The binder covers a largely helical surface of a ribbon-helix-helix domain-containing protein from Arenibaculum sp. Leucine, valine and phenylalanine side chains make much of this surface oily, while glutamate, arginine and lysine offer charged partners around them. The binder is an 89-residue minibinder with four helices. All structures and binding outcomes described here come from a computer model, not from experiments.

Target sequence: MTDPAREDGVRMPRSANPQSQVTRTVVVRGHRTSIRMESVFWHLIESISTTEGLGVDDLLSEIDARRGQLTLTAAVRVFAVTYFKDAPPPR

Starting binder sequence: MSERARRERRERFDRILGGPDPDYGSDLARHARRVLRPDYFAGMSDAEKLRLYRAYLRILVRDLRALPPDAPPEYRRRARVLERALRER

Predicted complex (target, then binder):
Amino acid sequence: MTDPAREDGVRMPRSANPQSQVTRTVVVRGHRTSIRMESVFWHLIESISTTEGLGVDDLLSEIDARRGQLTLTAAVRVFAVTYFKDAPPPR
Amino acid sequence: MSERARRERRERFDRILGGPDPDYGSDLARHARRVLRPDYFAGMSDAEKLRLYRAYLRILVRDLRALPPDAPPEYRRRARVLERALRER
């Protein structure tokens, strides 16, 4: 059961529950879509966006192009965890 | 951004989703600290970070195991590596 009121946490206060589900409407490779996933992954995606100098929509598009048979949400989760494990610290 | 920097980013992104399996099994607590380092996780103890990271790895295993049998075999290998890491302390 989805709680839409909890999704107002899109701006992500530092103390927000990282496991709460957050839905964002994004544009991925030219298509508007809604993605629902744990707020921790949105935080990781925003950090990657900043580090790489890509807007969130553009970053998600890069992930989508490489997702193969994963769903977009699954690919985002794999990407985010793997990125920080292997990537150098931000400058 | 220079052409070299764009090429390097492309190569990094290709490796992240299509490259060899990362070594998840050597030190999950250290990996949790590396992944959960942004300010959003300030105030979490190392034990809390490890618990959260293990929860995320379980989600990744679920995602990878849900793929059809003809998916690239590296995803099944990655799922097995993650499952092994989740069993170790």

Each variant is built on the current lead, the best design up to that point, and compared with it. Replacements always refer to binder residues.

## Variant 1: positions 13 and 52

Phe13→Tyr with Leu52→Met is predicted to be neutral, so the starting design remains the lead. Tyr13 keeps most of the old ring's contacts, including target Leu59 and Phe79, losing Leu54 but hydrogen bonding to Glu52. Met52 stays against target Pro18 and trades Gln19 for Val40. Both replacements largely preserve size and hydrophobic character, which may explain the tie.

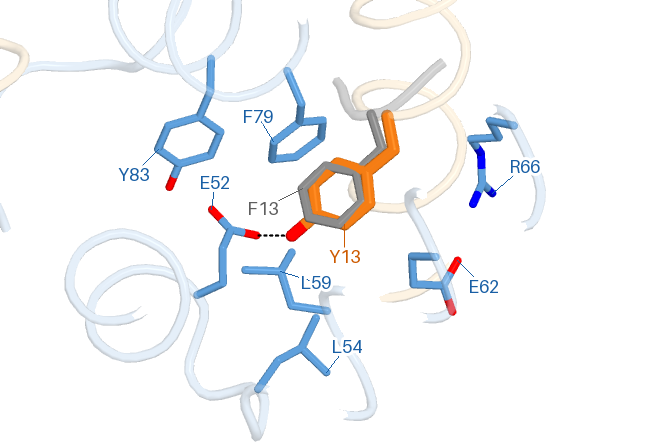
Phe13→Tyr near target Glu52, Leu59 and Phe79, with the old side chain gray, the new one orange and target residues blue. Dashes in these pictures mark polar contacts in a single prediction; some don't hold up in repeat predictions, and the text doesn't count them.

## Variant 2: positions 31 and 64

With His31→Asn and Leu64→Tyr, the binder is more likely to bind, by the model, and this variant becomes the lead. Asn31 rests against target Lys85, as the histidine did. In the third helix, Leu64 only grazed target Leu70, whereas the longer tyrosine reaches Val78. Covering more hydrophobic surface is a plausible source of the gain, although neither replacement is tested alone.

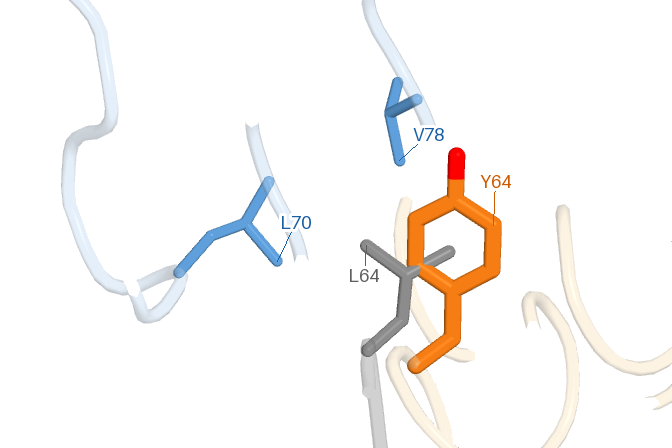
Leu64→Tyr with target Leu70 and Val78.

## Variant 3: positions 37 and 63

Arg37→Ile together with Asp63→Tyr is predicted to be strongly deleterious and is dropped. Arg37 lay against target Phe84 and hydrogen bonded to its backbone; isoleucine has no side-chain donor and touches Pro90 instead. Asp63 formed a salt bridge with target Arg77. Tyrosine still hydrogen bonds to that arginine but cannot balance its charge. Either loss could be responsible.

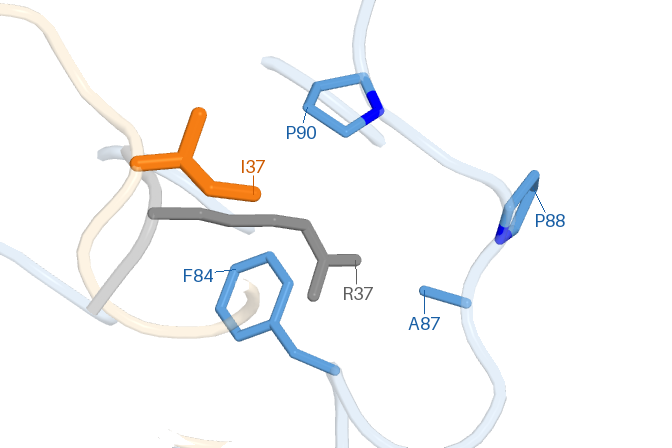
Arg37→Ile with target Phe84, Ala87, Pro88 and Pro90.

## Variant 4: positions 55 and 64

Ala55→Thr and Tyr64→Arg make the binder much less likely to bind, by the model, and neither is kept. The binder shifts on the target. Thr55 now meets target Phe84, which binder Val35 and Arg37 no longer touch. Arg64 finds no lasting partner where tyrosine covered target Val78, suggesting that a charged side chain suits this hydrophobic patch poorly.

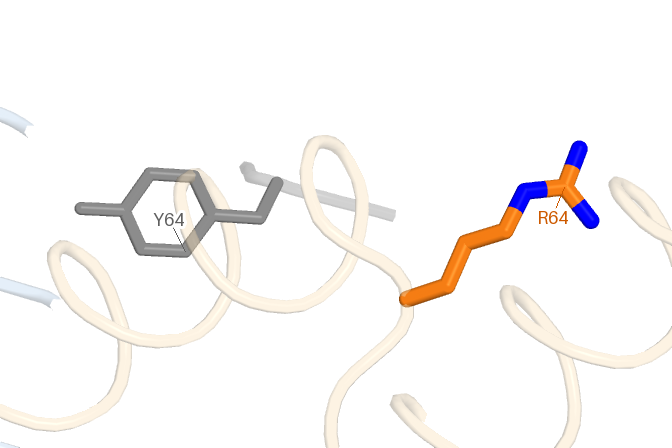
Tyr64→Arg, with the old binder superimposed on the new pose and no target residue near enough to draw.

## Variant 5: positions 16 and 43

The model predicts a neutral result for Ile16→Leu with Gly43→Lys, leaving the lead unchanged. Leucine lies against the same target residues as its isomer: Phe79, Thr82 and Tyr83. Loop residue Gly43 only brushed target Asp3, and the lysine makes no persistent contact, so its charge seems to go unused.

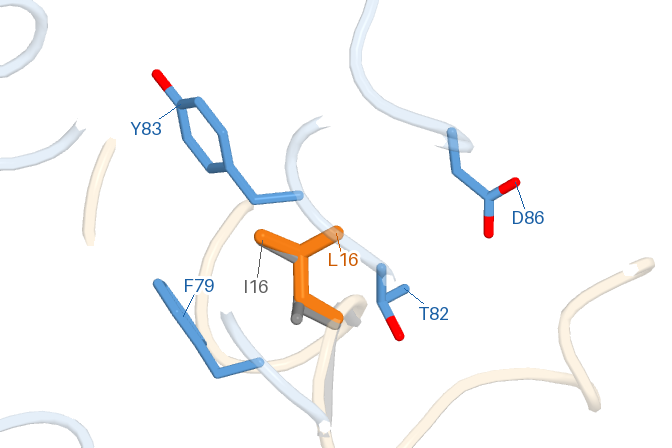
Ile16→Leu with target Phe79, Thr82, Tyr83 and Asp86.

## Variant 6: positions 56 and 75

Replacing Tyr56→Arg and Tyr75→Asp is predicted to be highly deleterious, and the variant is discarded. Tyr56 sat among target Phe41, Leu44 and Val81, with hydrogen bonds to the target backbone, while Tyr75 covered target Leu70. The model cannot place the new binder reliably, so its contacts are unknown. Putting charges against these nonpolar surfaces is a likely cause, since burying a charge strips away its water.

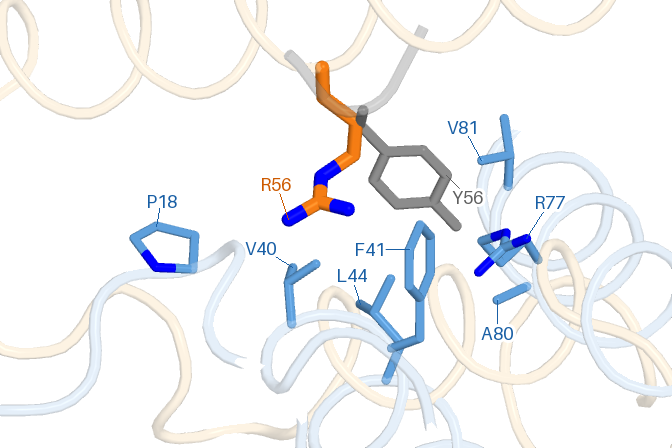
Tyr56→Arg, with the variant superimposed on the earlier design's pose, near target Phe41, Leu44 and Val81.

## Variant 7: positions 41 and 52

A binder carrying Phe41→His and Leu52→Asp is far less likely to bind, by the model, so the lead stands. Binder Phe41 lay against target Val40, His43 and Leu44, and Leu52 against target Pro18 and Val40. Neither new side chain holds a contact, and the binder moves. Both replacements put polar groups where hydrophobic ones shared target Val40, which probably undermines this part of the interface.

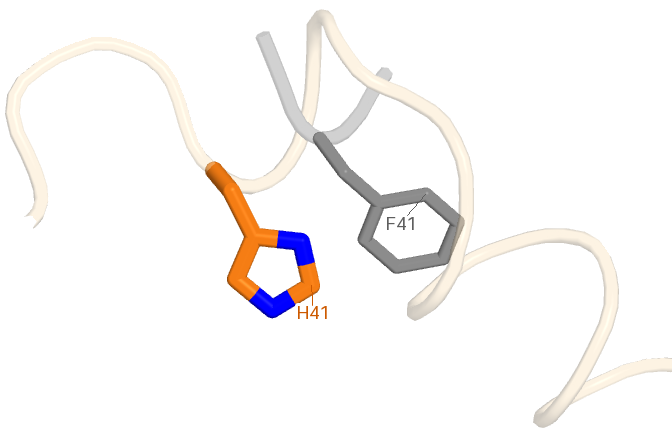
Phe41→His, with the old binder overlaid on the new pose and no target residue within drawing range.

## Variant 8: positions 60 and 68

Leu60→Phe plus Pro68→Phe is predicted to be severely deleterious and is not carried forward. Leu60 fitted against target Arg77, Val78 and Val81, whereas Pro68 only skimmed Gln69. No dependable arrangement of the complex emerges. A rigid ring may be too bulky at position 60, or losing the proline may disturb the binder's loop; this pair cannot separate the two explanations.

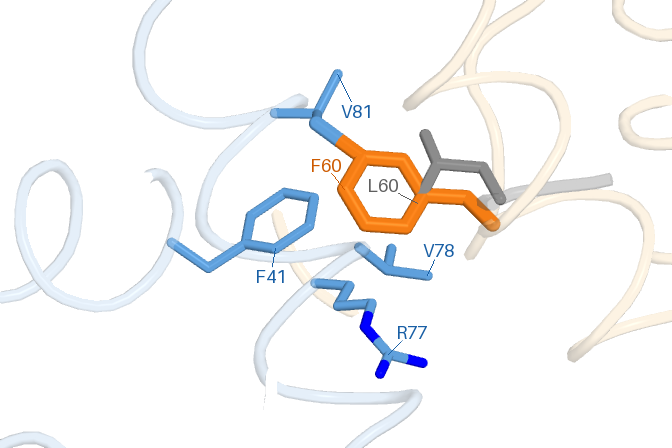
Leu60→Phe with target Phe41, Arg77, Val78 and Val81.

## Variant 9: positions 18 and 81

Gly18→His with Val81→Ser is predicted to be strongly beneficial, and both enter the lead. Gly18 had no regular partner, but histidine reaches from the first helix to hydrogen bond with the backbone of target Arg66. Nearby, binder Leu17 gains target Ala75 and loses Ile63, and binder Asp14 gives up its salt bridge to Arg66. Position 81 has no stable target contact before or after. The new hydrogen bond is the most visible explanation, though the serine could act through the binder's fold.

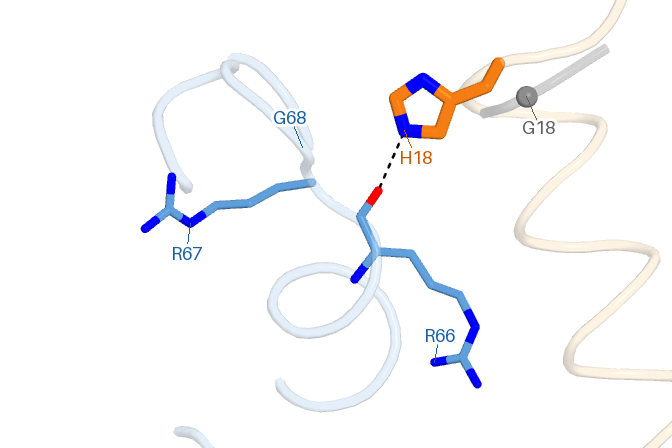
Gly18→His with target Arg66, Arg67 and Gly68.

## Variant 10: positions 10 and 16

Arg10→Trp and Ile16→Met leave the binder much less likely to bind, by the model, and are set aside. Trp10 lies against target Glu62 and Arg66, removing a close approach of two positive charges, and Met16 keeps the isoleucine's partners. These local contacts do not explain the decline. Farther away, binder Tyr56 and Tyr75 lose hydrogen bonds to the target backbone, so the overall fit may have changed.

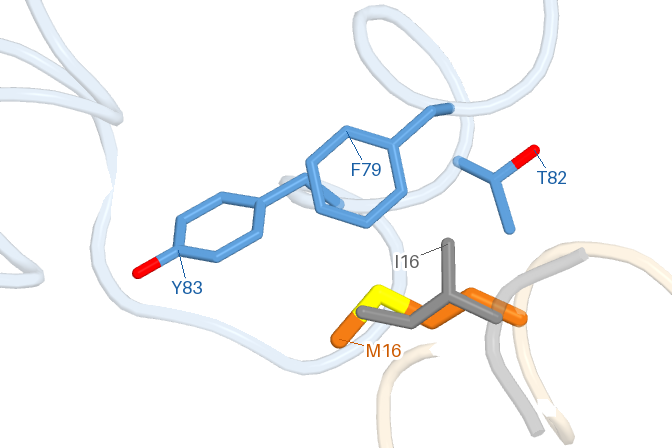
Ile16→Met with target Phe79, Thr82 and Tyr83.

## Variant 11: positions 12 and 13

The pair Arg12→His and Phe13→Asn is predicted to be deleterious, so the current lead stays. His12 touches target Tyr83 and Pro88, but the arginine's salt bridge to target Glu52 is gone. Asn13 hydrogen bonds to target Glu62 and still meets Phe79, yet leaves Leu54 and Leu59. The new contacts apparently fail to repay the lost charge pairing and hydrophobic cover.

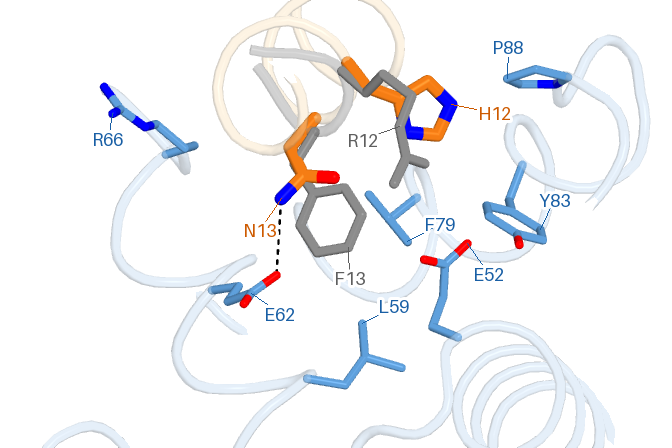
Phe13→Asn and Arg12→His with target Glu52, Leu59, Glu62, Phe79, Tyr83 and Pro88.

## Variant 12: positions 56 and 79

Tyr56→Leu combined with Ala79→Leu is predicted to be beneficial and gives a new lead. Leu56 gives up the tyrosine's contacts with target Pro18 and Gln19, including a backbone hydrogen bond, but keeps Val40 and Phe41 and adds Val81. Given the result with arginine in variant 6, hydrophobic fit seems to matter more here than hydrogen bonding. Position 79 remains without a lasting target contact, though leucine could help by stabilizing the fourth helix.

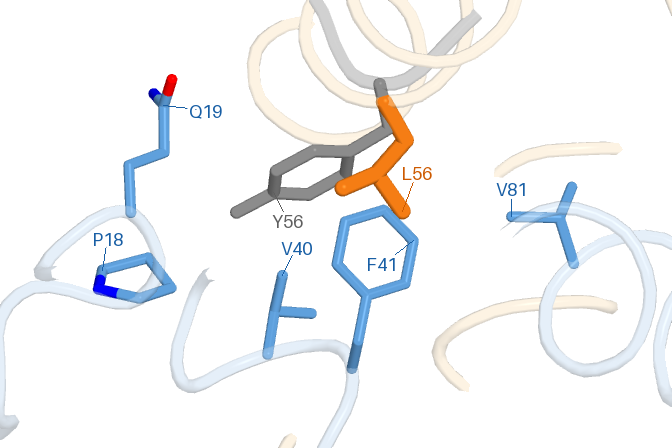
Tyr56→Leu with target Pro18, Gln19, Val40, Phe41 and Val81.

## Variant 13: positions 23 and 52

With Asp23→Lys and Leu52→Trp, the binder is about as likely to bind as before, by the model, and neither is adopted. Residue 23 loses its backbone hydrogen bond to target Lys85. Tryptophan extends the contact at position 52 from target Pro18 to Ala16 and Val40. The effects may cancel, or both may be small.

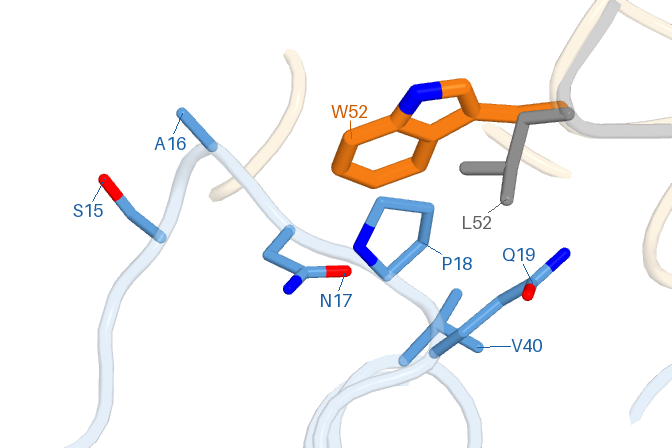
Leu52→Trp with target Ala16, Pro18, Val40 and their neighbors.

## Variant 14: positions 22 and 34

Pro22→Ala alongside Arg34→Lys is predicted to be neutral, and the lead is retained. Alanine only grazes target Thr82, against which the proline rested. Arg34 stood near the like-charged target Lys85; the new lysine touches that residue and hydrogen bonds to its backbone. A small loss and a small gain may offset each other.

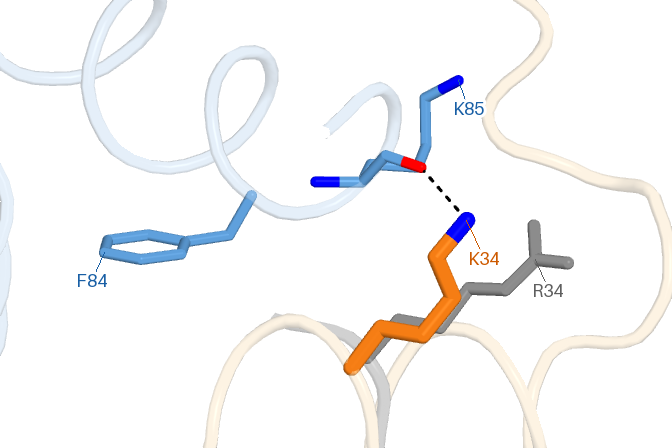
Arg34→Lys with target Phe84 and Lys85.

## Variant 15: positions 13 and 55

Phe13→Tyr returns with Ala55→Ile, and the predicted effect is neutral, so neither is kept. As in variant 1, tyrosine exchanges contact with target Leu54 for a hydrogen bond to Glu52. Ile55 makes fuller contact with target Gln19 than alanine did, without evident reward. The repeated tie suggests that either aromatic ring serves at position 13.

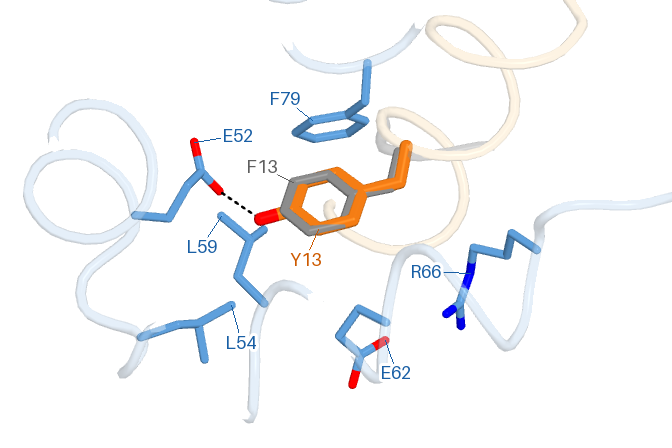
Phe13→Tyr with target Glu52, Leu54, Leu59, Glu62, Arg66 and Phe79.

## Variant 16: positions 34 and 35

For Arg34→Lys with Val35→Ile, the prediction is neutral and the lead does not change. Lys34 hydrogen bonds to the backbone of target Lys85 and Ala87. Ile35 keeps target Phe84 and gains Leu44 but loses Val81 and Lys85, while binder Pro38 loses Leu44, Ser47 and Phe84. The contacts appear to be redistributed with no net benefit.

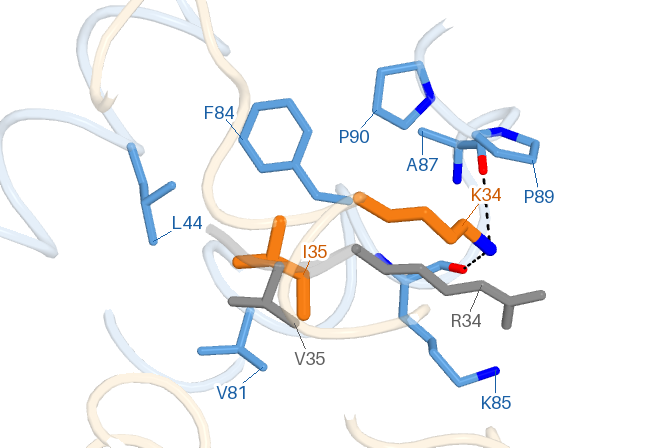
Arg34→Lys and Val35→Ile with target Leu44, Val81, Phe84, Lys85 and Ala87.

## What the predictions favor

The best design is variant 12, which carries Gly18→His, His31→Asn, Tyr56→Leu, Leu64→Tyr, Ala79→Leu and Val81→Ser. The model is confident of its interface and rates it far more likely to bind than the starting design.

Final binder sequence: MSERARRERRERFDRILHGPDPDYGSDLARNARRVLRPDYFAGMSDAEKLRLYRALLRILVRDYRALPPDAPPEYRRRLRSLERALRER

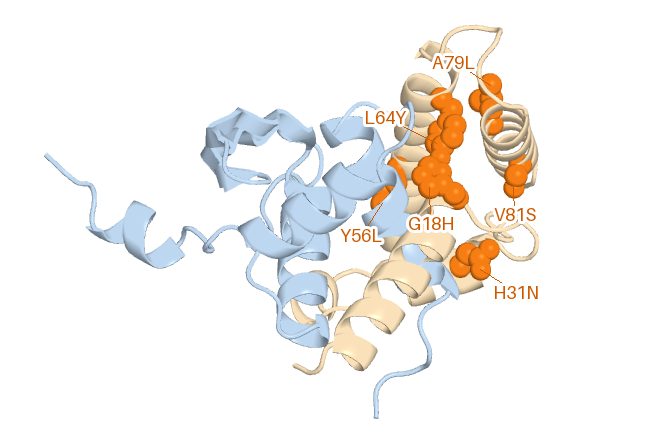
The whole final complex, with the target pale blue, the binder pale orange and side chains that differ from the start as orange spheres.

Because replacements come in pairs, preferences at single positions remain inferences. The predictions favor a hydrophobic center, with binder Phe41, Leu56, Leu60 and Tyr64 covering target Val40, Phe41, Leu44, Val78 and Val81, and binder Tyr75 over target Leu70. Around target Phe79, they favor phenylalanine or tyrosine at binder position 13 and isoleucine or leucine at 16. Binder position 52 accepts leucine, methionine or tryptophan.

At the edges, the favored binder has His18 bonding to the backbone of target Arg66, Arg37 reaching the target backbone near Phe84, and Arg12 and Asp63 forming salt bridges with target Glu52 and Arg77, respectively. The predictions argue against charges at binder positions 52, 56, 64 and 75, polar replacements at 13 and 41, and giving up those salt bridges. More tentatively, they disfavor a bulky ring at binder position 60.